The target is a bacterial DUF1905 domain-containing protein.

Target sequence: MTGILKYDFSAKVWQYPSPGGWYFVSLPENIAKEIRANLKKEEEGWGRLKATAEIGKSQWKTAIWFDTKMNTYLLPLKAEIRKKENIFNGKIVDATILL

Starting nanobody, numbered sequentially along the chain: QLQLVESGGGLVQPGGSLRLSCAASGFNVGYYYMAWVRQPHGKGLEYIATIFLSSDSTWYSDSVKGRFTISRDNAKNTLYLQMNSLKPEDTAMYYCARLNPEDDDGTIDYKGQGTQVTVSS

Modelled complex:
């Protein structure tokens, strides 16, 4: 059962700079620090935390991934969600993460 | 024709080192999250090291942190695992894997056939 921790934030969508690269939002640093301090032991193999994400009308099961270079969690935005919510590189989205 | 071919395994004494290689074809390793996973005989898969889209962003399990280093060479389309200070408990089949970060329930898209590492006196 996912936890009850809820985080709301706005973030700019970015695409990894490669052909057909993955799309992400980065969690704000203050939220990422709180998540990491409280939930690092809950990370599954390869450093992910299972999460439910919400953007617009869409809610989906996913995971957030701690990126040691960026020092924050990344939320991948799969193609189905990007299509439904008209998400594109550079768009500012309001997101909710439930952990 | 996606293919991952691991090599570099073998028999090594405790405290020794090995470098594993994973040659990829059919896709560009620089566009994917890549990992090394291992399977000790008769046991399940254990994720041990992941390299993210940025080569400087990595994850290691506690069992190998400080001893193993994952890296890749995008020009050669090859993933590496440098294993130092090997212990008998590192004995396993080692697999190179391509991961899908969007999937919540299972993350390995492709896994090679593996290379055996045996650490024994």

All structures and binding outcomes described here come from computation rather than experiment.

## Mutant 1: positions 59 and 102

With tryptophan 59 to glutamine and glutamate 102 to lysine, predicted recognition of the target is far poorer than in the starting nanobody, which remains the template. Binder Trp59 originally lies against target Gly45, Trp46 and Gly47, and binder Glu102 against target Trp22 and Lys78. The mutant cannot be placed reliably, so lost aromatic packing and repulsion between lysines are only possible explanations.

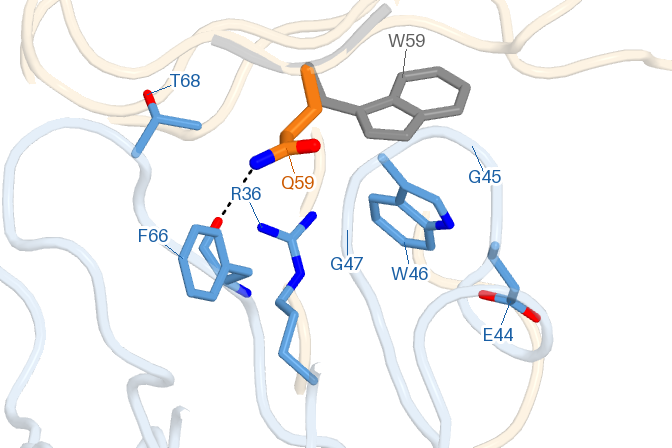
Tryptophan 59 (gray) to glutamine (orange) is shown with target residues in blue, including Gly45, Trp46 and Gly47. These views use one predicted model apiece and draw its polar contacts as dashes; the text follows the consensus of the predictions, so the two can differ.

## Mutant 2: positions 31 and 54

Changing tyrosine 31 to lysine and serine 54 to aspartate appears to impair predicted binding. In the template, which is retained, Tyr31 rests on target Ser18 and Pro19, while Ser54 grazes target Tyr16 and Lys69. Losing the ring beside the proline may matter, but no dependable model of the complex emerges.

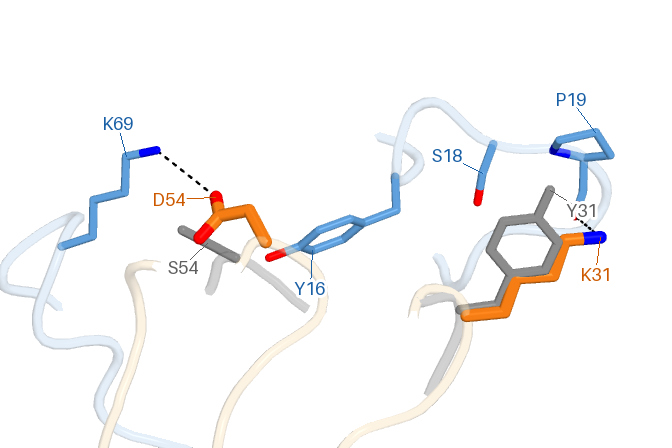
Tyrosine 31 to lysine and serine 54 to aspartate are shown with target Tyr16, Ser18, Pro19 and Lys69.

## Mutant 3: positions 33 and 56

The mutant combining tyrosine 33 to phenylalanine with aspartate 56 to glycine is predicted to bind about as well as the template and is not adopted. Binder residue 33 keeps target Phe24 and exchanges Trp46 for Trp65. The binder backbone loses a hydrogen bond from position 56 to target Thr68 but gains one from Gly30 to target Tyr16, so the changes may offset each other.

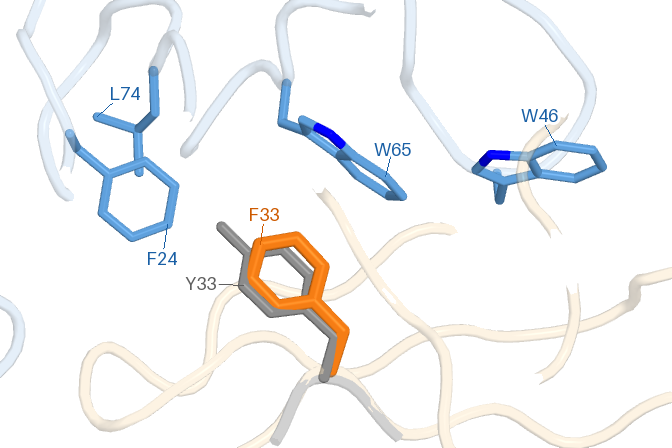
Tyrosine 33 to phenylalanine is shown with target Phe24, Trp46, Trp65 and Leu74.

## Mutant 4: positions 31 and 102

With tyrosine 31 to phenylalanine and glutamate 102 to methionine, computed recognition is far poorer, and the template stands. Phenylalanine preserves the ring that meets target Ser18 and Pro19 but lacks the hydroxyl, while methionine removes a negative charge beside target Lys78. Without a credible binding orientation, the cause remains unresolved.

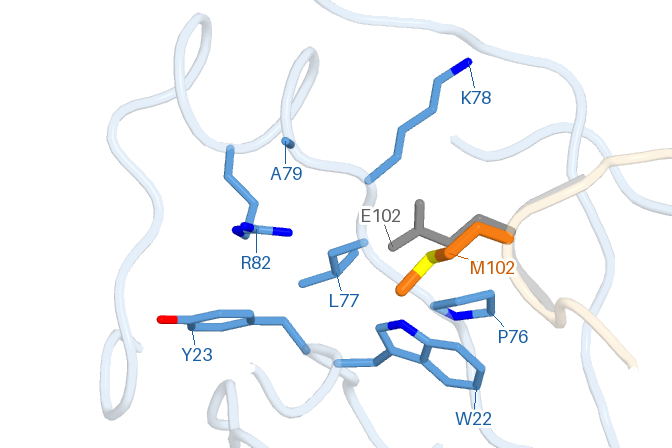
Glutamate 102 to methionine is shown with target Trp22, Pro76 and Lys78.

## Mutant 5: positions 52 and 57

Changing phenylalanine 52 to lysine and serine 57 to leucine appears to impair modelled binding severely, and neither is kept. Template Phe52 contacts target Trp65 and Asp67, and template Ser57 hydrogen-bonds to target Asp67 and the Thr68 backbone. Leucine cannot form side-chain hydrogen bonds, which may contribute, although the mutant's placement is too uncertain to tell.

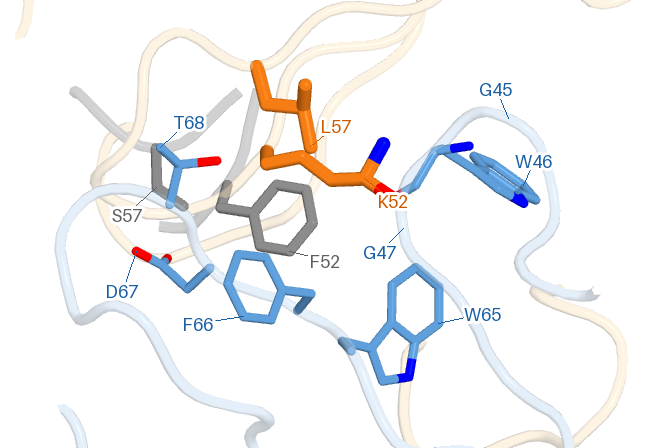
Phenylalanine 52 to lysine and serine 57 to leucine are shown with target Trp65, Asp67 and Thr68.

## Mutant 6: positions 33 and 52

The mutant carrying tyrosine 33 to phenylalanine and phenylalanine 52 to isoleucine is predicted to bind better and becomes the template. Binder Phe33 again trades target Trp46 for Trp65, while binder Ile52 gives up Trp65 and stays against target Asp67. The bond from binder Gly30 to target Tyr16 also reappears. A smaller residue at 52 may help Phe33 settle against the target's aromatic rings, but this mutant does not separate the two effects.

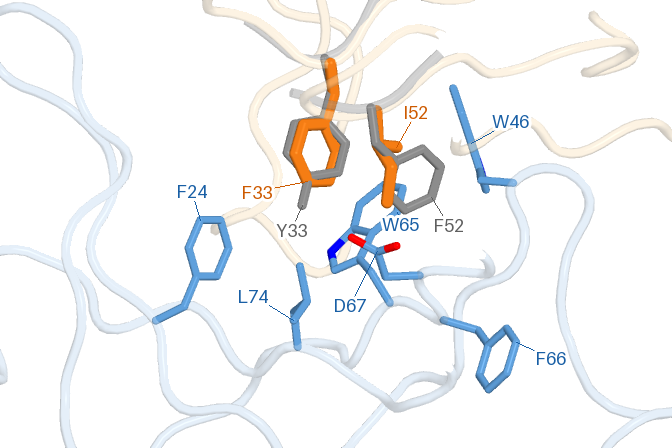
Tyrosine 33 to phenylalanine and phenylalanine 52 to isoleucine are shown with target Phe24, Trp46, Trp65 and Asp67.

## Mutant 7: positions 59 and 102

With tryptophan 59 to serine and glutamate 102 to alanine, predicted recognition improves, and both substitutions join the template. Binder Ser59 retains target Trp46 but not the flanking glycines. Binder Ala102 leaves target Lys78, keeps Trp22 and Pro76, and hydrogen-bonds through its backbone to Thr62. Binder Pro101 now reaches target Pro76 too, suggesting that a small side chain at 102 lets this loop sit more snugly.

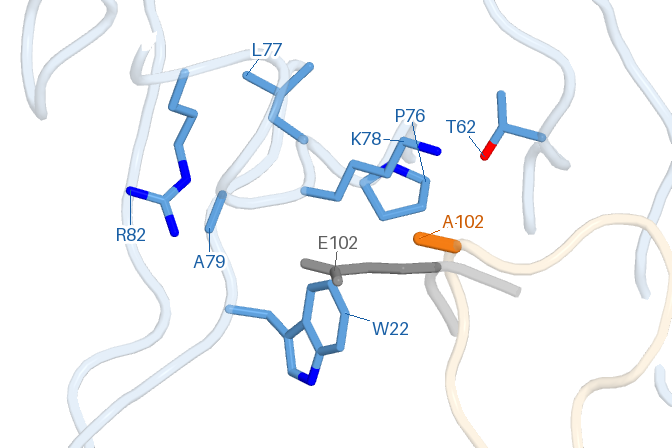
Glutamate 102 to alanine is shown with target Trp22, Thr62, Pro76 and Lys78.

## Mutant 8: positions 59 and 102

Changing serine 59 to tryptophan and alanine 102 to aspartate is predicted to impair binding greatly, so the template is unchanged. Binder Trp59 recovers its original contacts, whereas binder Asp102 gains target Lys78 but loses Trp22 and the bond to Thr62. The sequence differs from mutant 6 only at 102, which hints that a short, charged side chain suits this site poorly despite the nearby lysine.

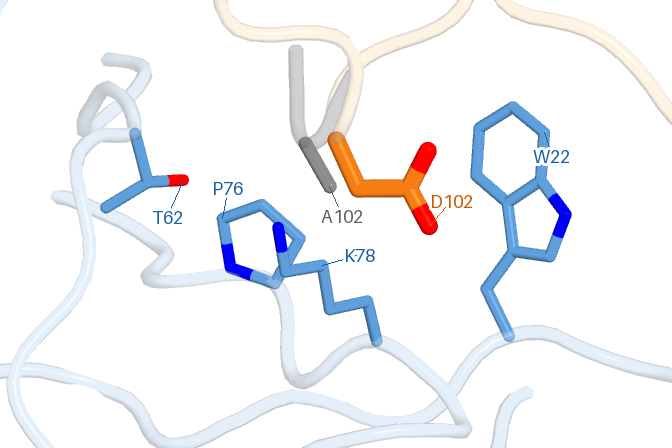
Alanine 102 to aspartate is shown with target Trp22, Thr62, Pro76 and Lys78.

## Mutant 9: positions 99 and 101

The mutant with leucine 99 to phenylalanine and proline 101 to tyrosine is expected to bind far worse and is discarded. Template Leu99 touches target Trp65, while template Pro101 nestles among target Trp22, Trp65 and Pro76, its backbone hydrogen-bonded to Trp65. Larger rings may crowd this site, and losing proline may loosen the loop, but there is no reliable structure to confirm either.

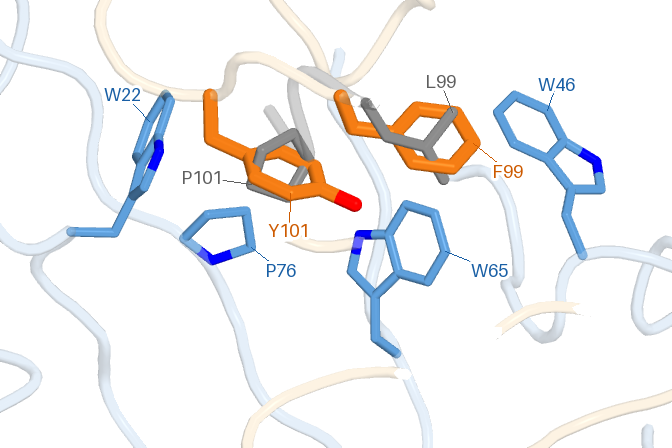
Leucine 99 to phenylalanine and proline 101 to tyrosine are overlaid on the template's pose with target Trp22, Trp46, Trp65 and Pro76.

## Mutant 10: positions 57 and 59

With serine 57 to tyrosine and serine 59 to threonine, modelled recognition is much poorer, and the template keeps both serines. Binder Tyr57 leans on target Thr68 without the serine's hydrogen bonds, and binder residues 52 and 57 both lose target Asp67. New bonds from binder Thr59 to the backbone of target Gly45 and Trp46 apparently cannot compensate.

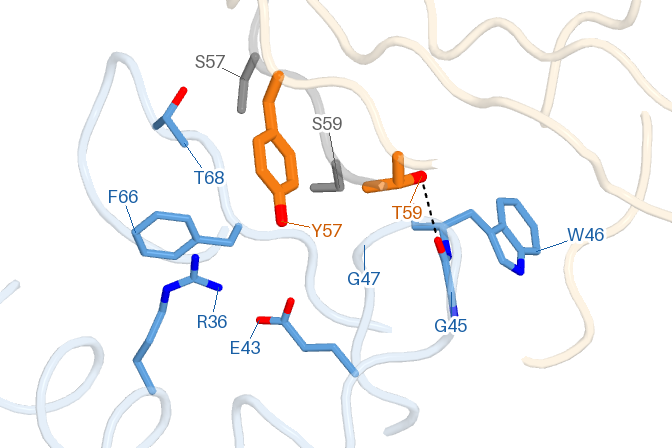
Serine 57 to tyrosine and serine 59 to threonine are shown with target Gly45, Trp46 and Thr68.

## Mutant 11: positions 54 and 107

Changing serine 54 to asparagine and threonine 107 to alanine appears to leave predicted binding essentially unchanged, and the template stays. Binder Asn54 still touches target Tyr16, though without the backbone hydrogen bond, and binder Ala107 maintains contact with target Trp46. The preserved packing may explain this tolerance.

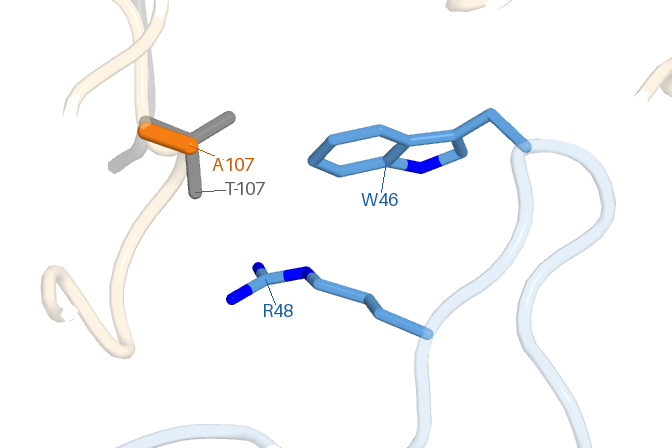
Threonine 107 to alanine is shown with target Trp46 and Arg48.

## Mutant 12: positions 53 and 58

The mutant with leucine 53 to tryptophan and threonine 58 to tyrosine is predicted to bind worse and is set aside. Binder Trp53 adds target Trp14 to the leucine's partners, Tyr16 and Phe24, while binder residue 58 only brushes target Thr68 in either form. These contacts do not explain the decline.

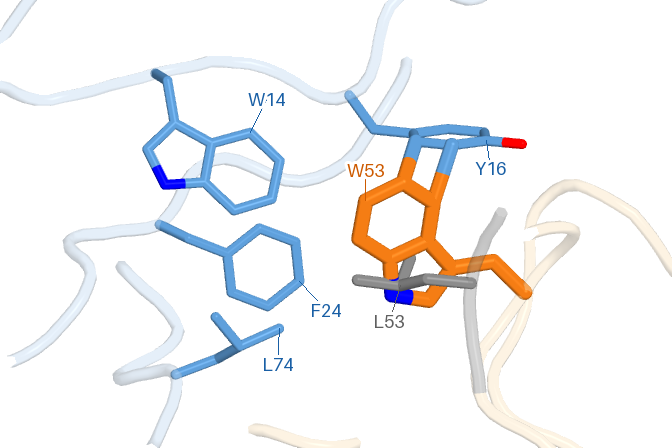
Leucine 53 to tryptophan is shown with target Trp14, Tyr16, Phe24 and Leu74.

## Mutant 13: positions 52 and 100

With isoleucine 52 to leucine and asparagine 100 to proline, computed recognition is poorer, and neither is carried forward. Binder Leu52 meets target Trp65 and Asp67, as isoleucine does in the current template. Binder Pro100 loses the asparagine's contact with target Trp22, and neighbouring Pro101 no longer packs against target Trp65, suggesting that consecutive prolines distort the loop.

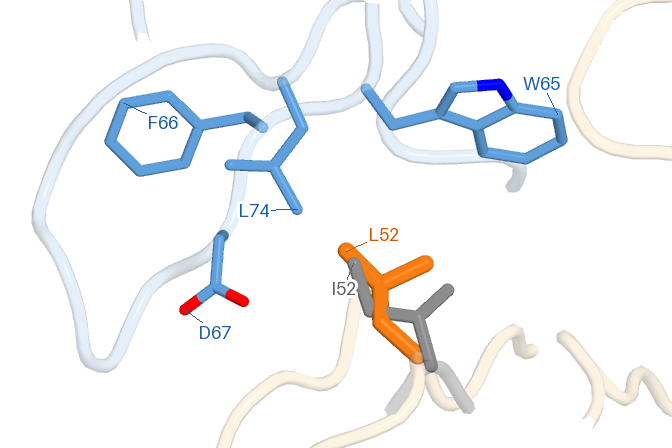
Isoleucine 52 to leucine is shown with target Trp65, Phe66, Asp67 and Leu74.

## Mutant 14: position 54

Serine 54 to glycine appears to have no appreciable effect on modelled binding, and the template keeps serine. Packing and a backbone hydrogen bond to target Tyr16 give way to a marginal contact, implying that these interactions contribute little.

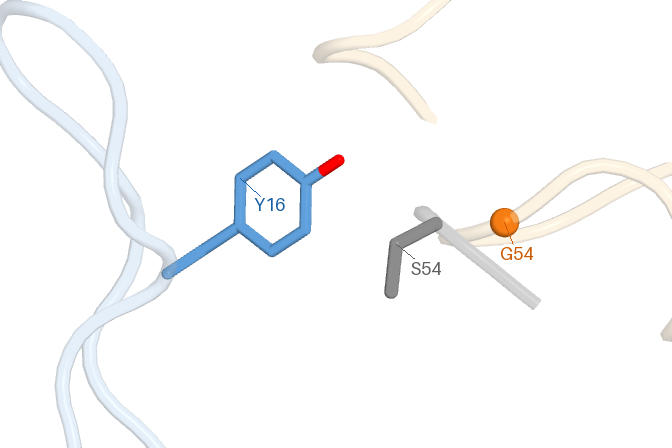
Serine 54 to glycine is shown with target Tyr16.

## Mutant 15: position 33

The phenylalanine 33 to tyrosine mutant is predicted to bind far worse, so the template retains Phe33. Either ring contacts target Phe24 and Trp65, but binder Leu99 shifts from target Trp65 to Trp46, which binder Thr107 releases. This reversion isolates the hydroxyl, which may be awkward to bury among nonpolar rings. Given the neutral result of mutant 3, its cost may depend on the surrounding residues.

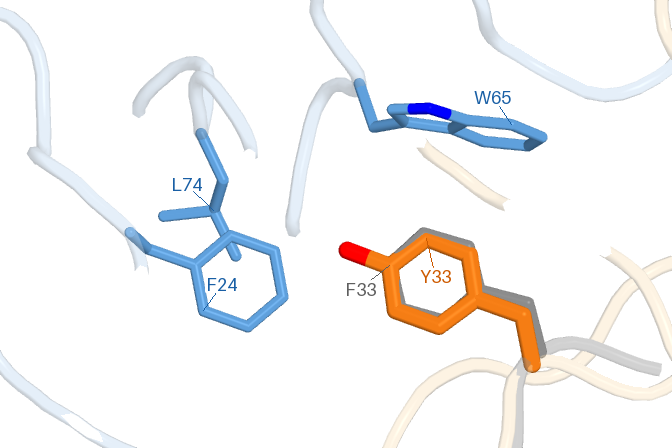
Phenylalanine 33 to tyrosine is shown with target Phe24, Trp65 and Leu74.

## Mutant 16: position 104

With aspartate 104 to phenylalanine, predicted recognition improves, and this mutant becomes the template. Binder Phe104 keeps the backbone hydrogen bond to target Arg48 and the contacts with Lys61 and Thr62, and additionally reaches Lys50. Although lysines might seem to favor an acid, their long hydrocarbon segments plausibly offer a good surface for a ring.

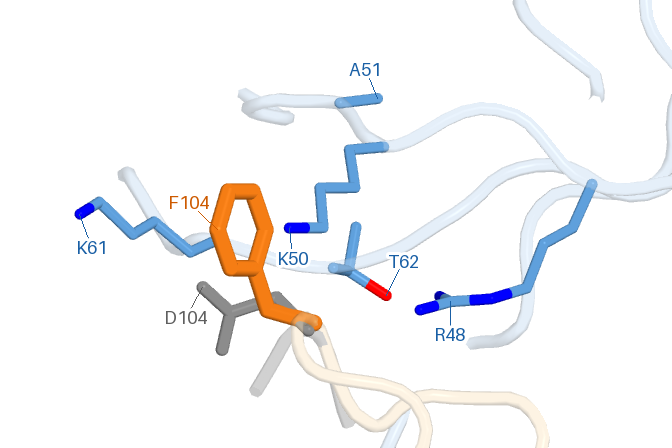
Aspartate 104 to phenylalanine is shown with target Arg48, Lys50, Lys61 and Thr62.

## Mutant 17: position 103

Aspartate 103 to serine appears to impair predicted binding severely and is not adopted. Backbone hydrogen bonds are lost from binder residue 103 to target Arg48 and from binder Pro101 to target Trp65, while binder Phe104 picks up target Trp22 and Phe24. This rearrangement suggests that the aspartate helps hold the loop in shape.

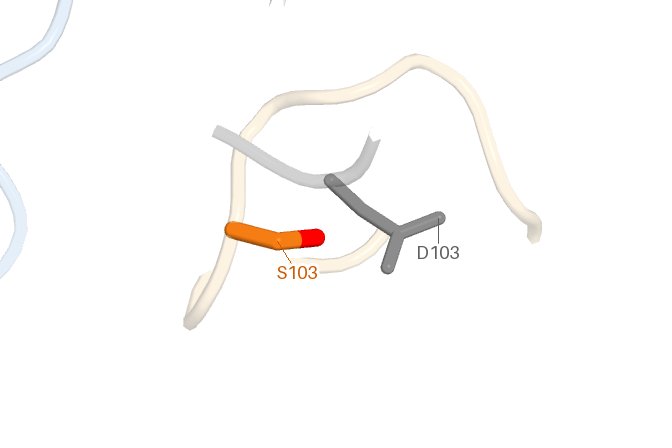
Aspartate 103 to serine is shown with no target residue close enough to be drawn.

## Final design and target preferences

The best design is mutant 16, which carries tyrosine 33 to phenylalanine, phenylalanine 52 to isoleucine, tryptophan 59 to serine, glutamate 102 to alanine and aspartate 104 to phenylalanine. It is predicted to bind far better than the starting nanobody, with moderate confidence in the modelled interface.

Final sequence: QLQLVESGGGLVQPGGSLRLSCAASGFNVGYYFMAWVRQPHGKGLEYIATIILSSDSTSYSDSVKGRFTISRDNAKNTLYLQMNSLKPEDTAMYYCARLNPADFDGTIDYKGQGTQVTVSS

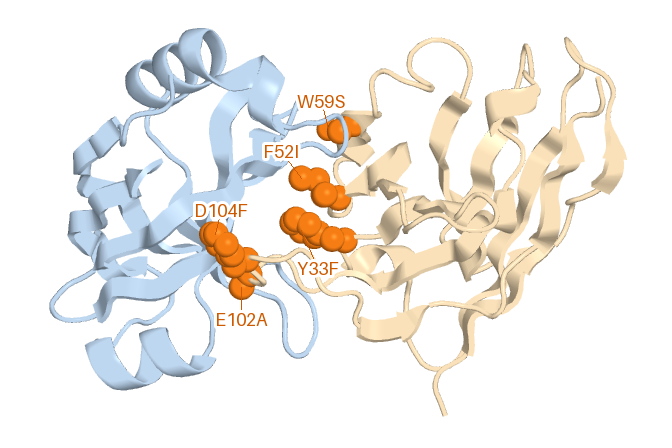
The final complex shows the target in pale blue and the binder in pale orange, with side chains that differ from the start as orange spheres.

The predictions favor a binder that covers target Trp22, Phe24, Trp65 and Pro76 with nonpolar side chains, here Phe33, Leu53, Leu99, Pro101 and Ala102. They also favor phenylalanine at binder position 104, against target Lys50 and Lys61, and aspartate at 103, which seems to support the loop's backbone bonds. Around target Trp46, Asp67 and Thr68, the preferred binder residues are isoleucine at 52 and small, polar serines at 57 and 59, although that evidence comes from paired substitutions. Binder position 54 is tolerant of glycine and asparagine.

In this setting, the predictions most clearly disfavor tyrosine at binder position 33 and serine at 103. Paired substitutions also argue, less directly, against a charge at 102, proline at 100, and bulkier side chains at 53, 57, 99 and 101.